Substitutions in a minibinder against an aldehyde-activating protein

An arginine sits on a strand of the target, an aldehyde-activating protein from Pseudomonadota, offering a charged tip for acids to pair with and a long stem for nonpolar groups to lie against. Facing it is a helical minibinder of 72 residues. All structures and binding effects described here are inferred by computation, not observed.

The target sequence is: MSNRLAACSCGQLTAQVSGDPVRVSICHCLACQRRTGSVFGQQARFYRKDVAIAGDSTVYVRVGDEGSRVKFHFCPTCGATVYYEPEGLEAFVAIPVGAFADPSFPAPSVSVYEERKHGWVVVPEGAEHFA

The starting binder sequence is: QRQLSPSQRRVLDRLEAINGNVSLVDALREVANAGDYDKVDESDALFMIDIQEAFVGRKGPAGLERLRRRLQ

In silico complex, binder last:
Amino acid sequence: MSNRLAACSCGQLTAQVSGDPVRVSICHCLACQRRTGSVFGQQARFYRKDVAIAGDSTVYVRVGDEGSRVKFHFCPTCGATVYYEPEGLEAFVAIPVGAFADPSFPAPSVSVYEERKHGWVVVPEGAEHFA
Amino acid sequence: QRQLSPSQRRVLDRLEAINGNVSLVDALREVANAGDYDKVDESDALFMIDIQEAFVGRKGPAGLERLRRRLQ
């Protein structure tokens, strides 16, 4: 049974997870690029029951073009996002893979919004690709 | 080709009938409509994530087309 800890940069906001993620995805959409300040977003989704949150978070709510909301929880001290909650997926918690600081974390199986992918980014060979 | 459960098929048929012009949140909750989040099995979980990833940042017909491609 895998047991991993995601944390913000200063360590006070944490998400302790048990088990493997339900899905690991790369998202190339421009909103994910802007939100992360990186060239794509990468997240792992876990059942909420397998995630234990500790520490204080501030919430930013992003409203998508289709009207759905995503609550992003970030550390008020250091600014790092540790987990987020898309509306309609209340049984799950999404965690940016980088918050685990673990290069052995499972590779993404899906890459979405590739019409927005930077041309120099190479996606893992085994992942399914979607525009 | 993806095999859909009867409940997943009903959600997809609804999305097709209205050309994807539905609340993403309502579509997701319909898949989980057996009520309790502890009852969302892996097949439904993957289907819900497929819907969310297809429709995030896209409106109606464009989201539906992306969902169709993911389900092939």

That arginine is the target's R23, and it lies against the binder's third helix. The binder's second helix meets the target's loop from E87 to A91. Each design is compared with the parent, meaning the best binder so far.

The first design makes I49→Q in the third helix, where isoleucine rests against the target's V22, R23 and R45. This variant is predicted to be a much weaker binder than the parent, and it has no reliable bound position. A polar amide probably suits the valine and arginine stems poorly. The substitution is dropped.

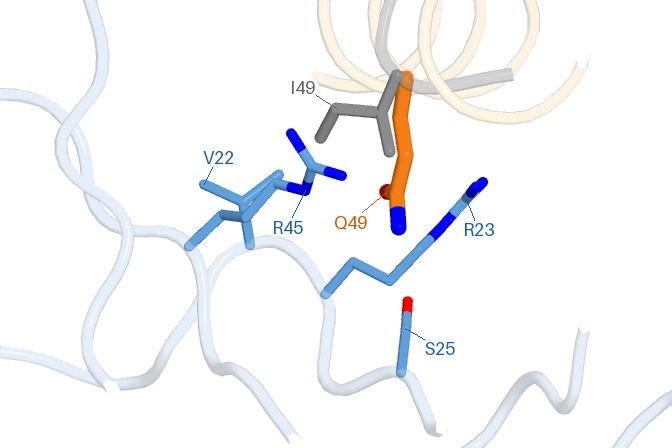
I49→Q laid onto the parent's pose near target V22, R23, S25 and R45, with the old side chain gray, the new one orange and target residues blue. Here and below, any dashes link polar atoms that lie close in one sampled model; a bond that most other predictions lack is treated as absent in the text.

At the end of the same helix, V56→I changes a residue whose backbone hydrogen-bonds to the target's Y113. In the model, this looks like a wash. Isoleucine keeps the bond, which needs no particular side chain, and its extra carbon finds no new partner. The parent keeps valine.

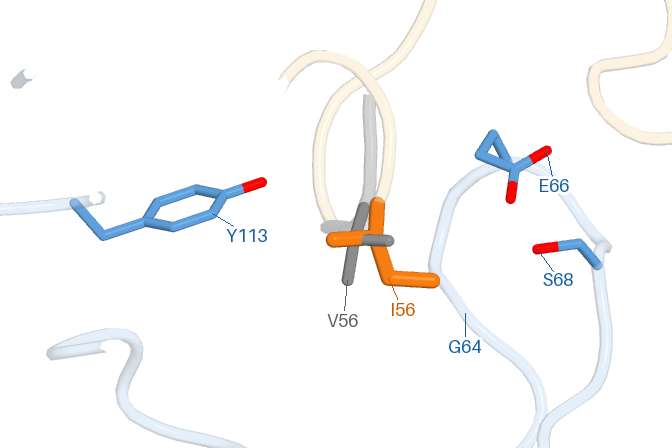
V56→I with target G64, E66, S68 and Y113.

Next door, F55→L replaces a ring that only grazes the target's E66 and Y113. With this substitution, predicted binding is compromised, and the model cannot place the binder with confidence. Such light contacts do not explain the loss, though the ring may support the binder's own fold. Phenylalanine stays.

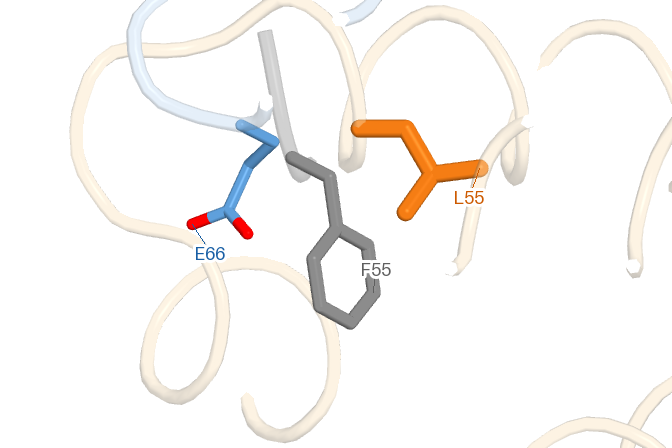
F55→L with target E66.

V40→A and R58→I alter two binder loops together. The backbone of V40 hydrogen-bonds to the target's Y47, while R58 lies on the target's Y113 and forms a salt bridge with its E115. The pair is computed to reduce affinity sharply, leaving the pose uncertain. Isoleucine cannot make that salt bridge and alanine offers less packing surface, so either could be responsible. Neither is kept.

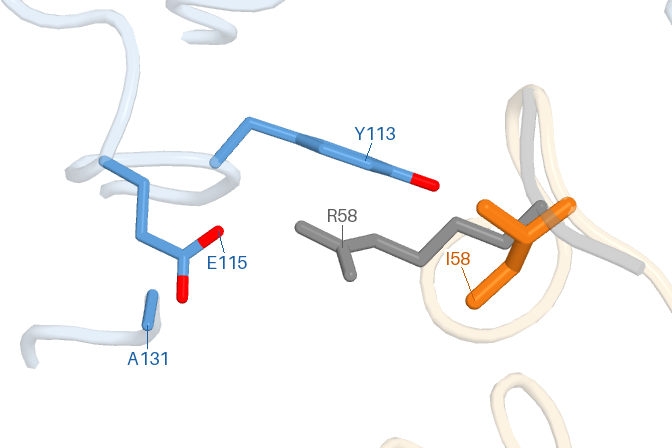
R58→I laid onto the parent's pose, with target Y113, E115 and A131.

In the fourth helix, R66→W replaces an arginine that touches the target's Y113 and hydrogen-bonds to the backbone of its A131. The variant is predicted to be the weaker binder, with no dependable docking arrangement. A rigid double ring may be hard to fit where a flexible chain lay. The parent is unchanged.

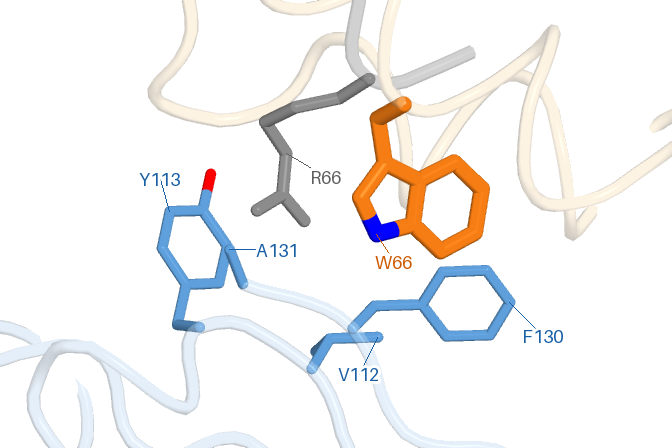
R66→W with target V112, Y113, F130 and A131.

V56→T returns to the valine whose backbone bonds to the target's Y113. This looks like a long step backward in the prediction, and no clear pose emerges. Threonine has nearly valine's shape but trades a methyl for a hydroxyl. Since isoleucine is tolerated, the position seems to need nonpolar character, and valine remains.

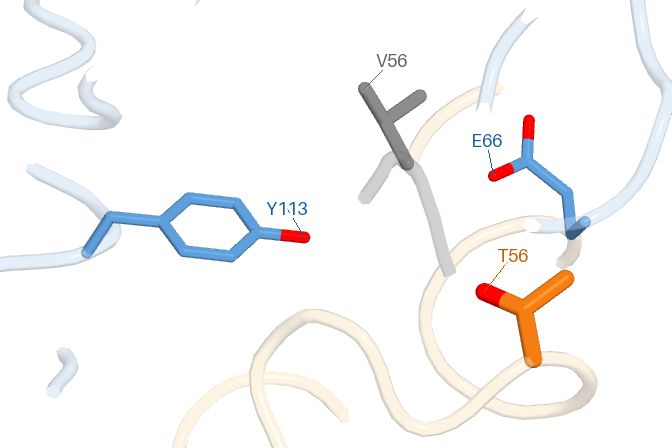
V56→T laid onto the parent's pose, with target E66 and Y113.

The next design combines L28→M and E53→K. In the second helix, L28 covers the target's G88 and L89. In the third, E53 forms salt bridges with the target's R23 and R45, hydrogen-bonds to its S25 and touches its V112. Together, these substitutions would probably compromise binding severely, and the modelled complex is unreliable. A positive charge beside two arginines is the obvious suspect, although the methionine is not tested separately. Both are discarded.

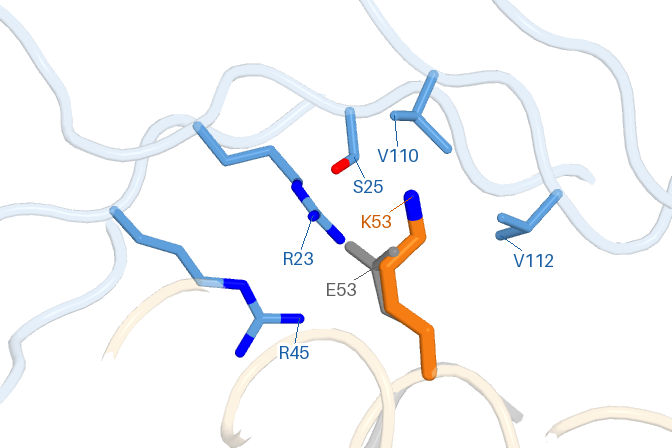
E53→K laid onto the parent's pose, with target R23, S25, R45, V110 and V112.

L24→R and A45→P change a second-helix leucine that touches the target's E66 and a third-helix alanine nestled against its Y47 and F92. The computed effect is a large drop in affinity, without a trustworthy pose. Proline lacks the backbone NH and may distort the helix, while arginine puts charge in place of a nonpolar group. The blame cannot be divided, and neither carries forward.

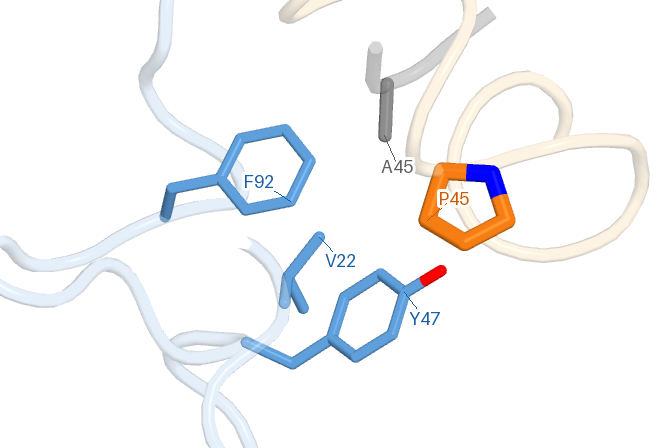
A45→P with target V22, Y47 and F92.

L24→M and L28→W replace both of those second-helix leucines, one against the target's E66 and the other against its G88 and L89. The predicted result is a weaker binder whose placement is doubtful. Tryptophan may be too large to lie so close to the target's backbone, but methionine could also contribute. The leucines stay.

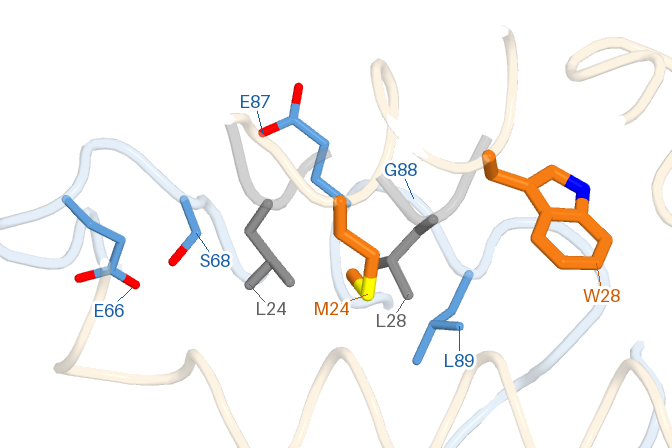
L28→W and L24→M with target E66, S68, E87, G88 and L89.

V25→R comes with Q52→I. The second-helix valine sits against the target's S68 and E87, and the third-helix glutamine hydrogen-bonds to the target's R45 while touching its L89. The modelled mutant looks like a major setback, with no convincing pose. Arginine may crowd a spot sized for valine, and isoleucine cannot supply the hydrogen bond, but their effects are not separated. Both are dropped.

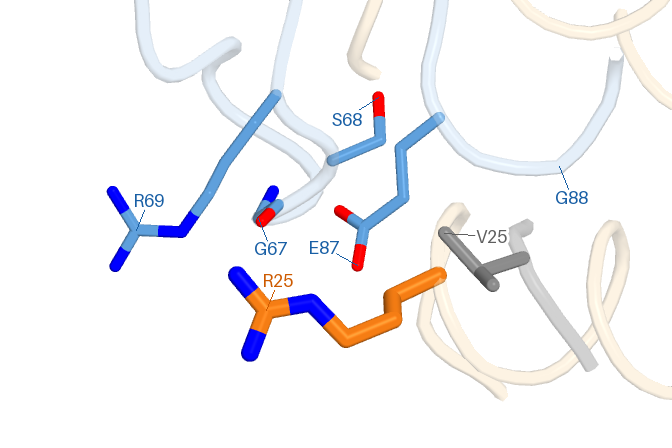
V25→R laid onto the parent's pose, with target G67, S68, R69, E87 and G88.

I49→F revisits the isoleucine against the target's V22, R23 and R45. With this substitution, binding is expected to improve. Phenylalanine keeps those partners and also reaches the target's L89 and F92, suggesting that it fills nonpolar space that isoleucine leaves open and glutamine suits poorly.

Elsewhere, binder R29 gains a salt bridge to target E87, binder V40 meets target A91, and binder E53 meets target V110. Binder R2 is no longer near the like charge of target R23, while binder Q52 loses its contacts with target R45 and L89. This design becomes the parent.

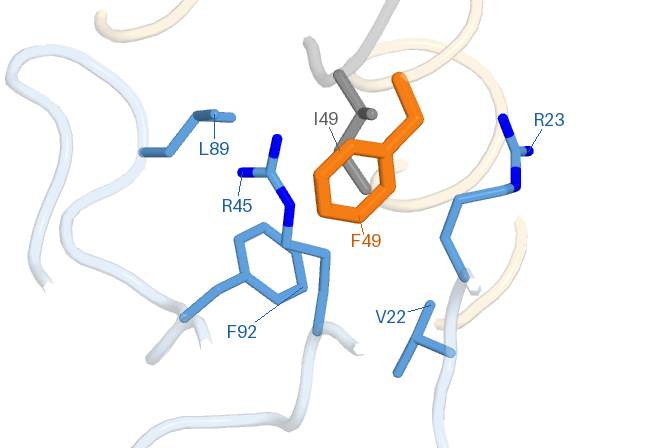
I49→F with target V22, R23, R45, L89 and F92.

E42→S and F49→W are made on this new parent. Early in the third helix, the backbone of E42 hydrogen-bonds to the target's Y47, and F49 has the contacts just described. The combination is predicted to lower affinity greatly, and the binder finds no settled position. Tryptophan may overfill the space that phenylalanine fits, although serine's share is unknown. Neither is retained.

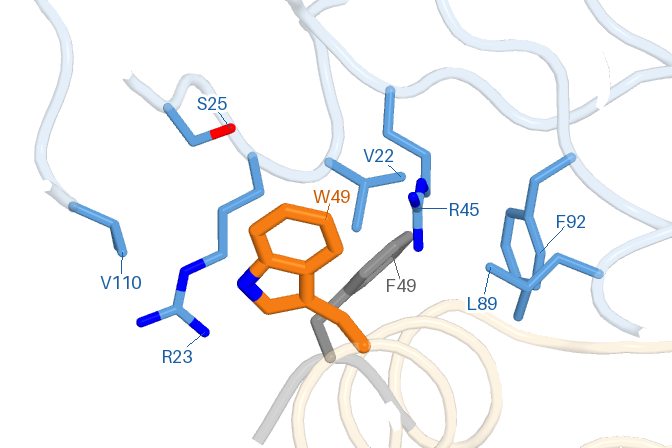
F49→W with target V22, R23, S25, R45, L89, F92 and V110.

M48→D changes a third-helix methionine lying on the target's L89 and F92. The variant is computed to be a far weaker binder, and its pose is unresolved. A short, charged side chain would lose the packing and be costly to shield from water against these nonpolar residues. Methionine stays.

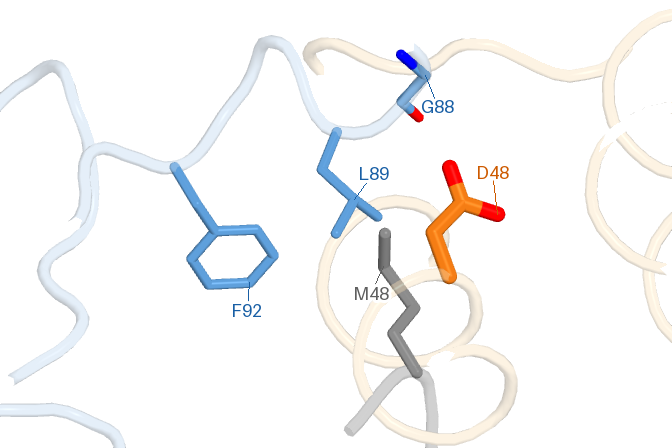
M48→D with target G88, L89 and F92.

V40→I is paired with R66→N. In the current parent, V40 touches the target's A91 and R66 touches its F130. In the model, this looks like an improvement. I40 reaches the target's F92 and makes a backbone hydrogen bond to its Y47. N66 has no persistent target contact, and binder A45 loses its contact with target Y47.

Better packing by isoleucine is a plausible cause, though the pair does not isolate it. The arginine's contacts appear dispensable here, so the earlier loss with tryptophan may reflect bulk. Both substitutions pass into the new parent.

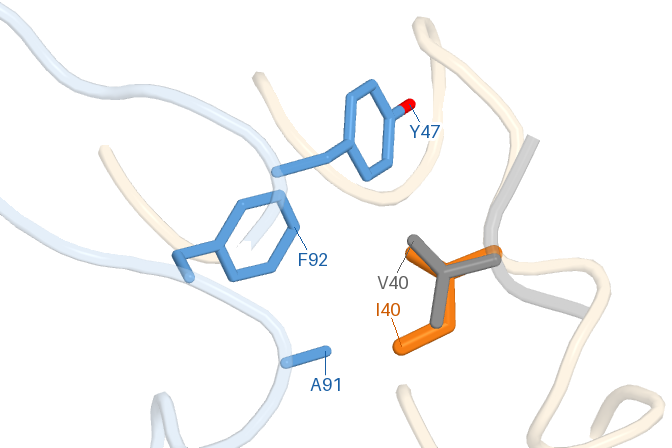
V40→I with target Y47, A91 and F92.

The next design combines the reversal I40→V with E53→H. I40 has its contacts with the target's Y47 and F92, and E53 lies against the target's R23 in a salt bridge. These substitutions would probably impair binding badly. V40 returns to the target's A91, while H53 hydrogen-bonds to the target's R23 and touches its V110 and F130.

Binder D41 and E42 lose their backbone bonds to target Y47, and binder M48 leaves target L89. Binder A45 regains target Y47, and binder K59 pairs with target E66. Losing the acid at 53 likely matters, as it may with lysine, but the reversal could contribute too. The parent stands.

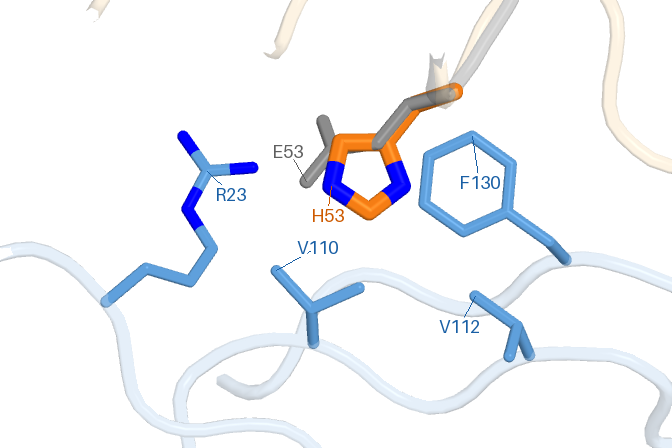
E53→H with target R23, V110, V112 and F130, the old binder laid onto the new pose.

V25→N and L28→H put polar groups on the second helix, where valine meets the target's S68 and E87 and leucine meets its G88 and L89. The modelled change reduces affinity steeply. N25 touches and hydrogen-bonds to target E87 but leaves S68, and H28 keeps leucine's partners. Binder D41 and E42 again lose their bonds to target Y47. The new hydrogen bond seems a poor trade for nonpolar packing, and neither substitution is kept.

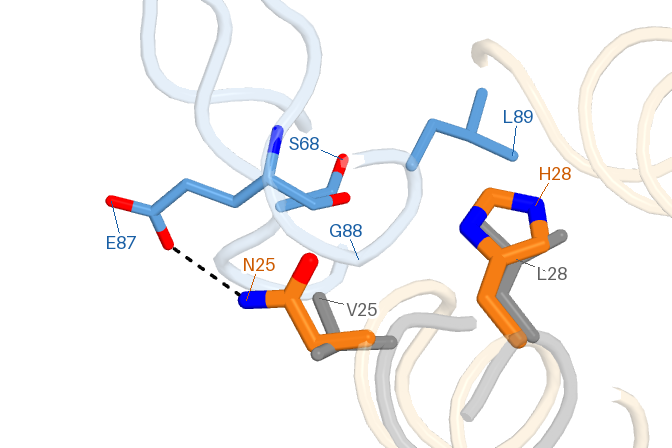
L28→H and V25→N with target S68, E87, G88 and L89.

I18→A and E42→R change a first-helix residue with no lasting target contact and the glutamate whose backbone bonds to the target's Y47. The variant is predicted to be the stronger binder. A18 stays clear of the target, and R42 keeps the same backbone bond, so the contacts do not explain the gain. Overall charge or the binder's own packing may be involved. Both are carried forward.

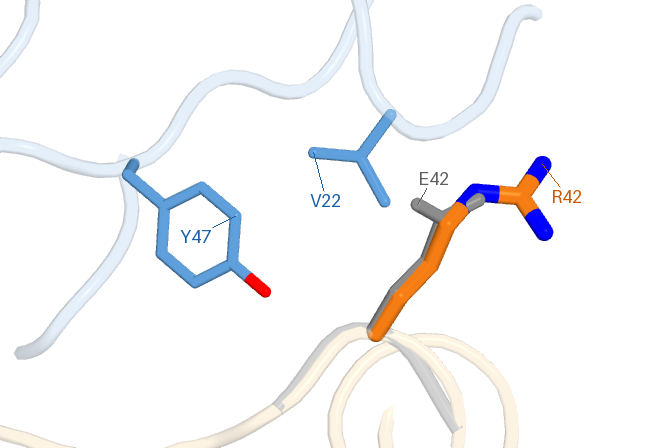
E42→R with target V22 and Y47.

This last design is the best overall, carrying I18→A, V40→I, E42→R, I49→F and R66→N. It is predicted to bind far better than the starting binder, with a confidently modelled interface.

The final binder sequence is: QRQLSPSQRRVLDRLEAANGNVSLVDALREVANAGDYDKIDRSDALFMFDIQEAFVGRKGPAGLENLRRRLQ

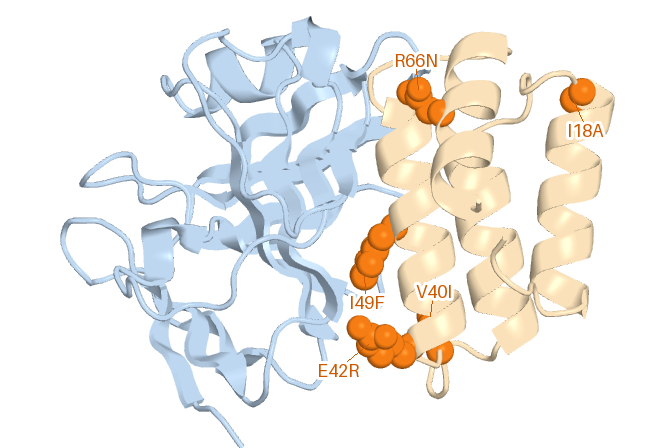
The whole final complex, with the target pale blue, the binder pale orange and the side chains that differ from the start as orange spheres.

The predictions favor a nonpolar center on the binder's third helix. Phenylalanine at 49 spans the target's V22, R23, R45, L89 and F92, with binder M48, A45 and I40 adding cover around target F92. Beside this center, the models favor acids: binder D50 and E53 pair with target R23, and E53 also with target R45, to which binder Q52 hydrogen-bonds.

Around the edges, the predictions favor keeping nonpolar V25 and L28 against the target's S68 and E87 to L89, valine or isoleucine at binder 56, and phenylalanine at 55. Binder R29 and R58 supply positive partners for target E90 and E115. The binder's backbone at 40 to 42 holds target Y47, and its backbone at 53, 54 and 57 holds target Y113.

The clearest things to avoid, on these predictions, are polar or charged replacements at binder 48, 49 and 56, leucine at 55 and tryptophan at 66. Evidence from paired substitutions is less certain, but it also argues against losing the acid at 53, proline at 45, polar groups at 25 and 28, and tryptophan at 28 or 49.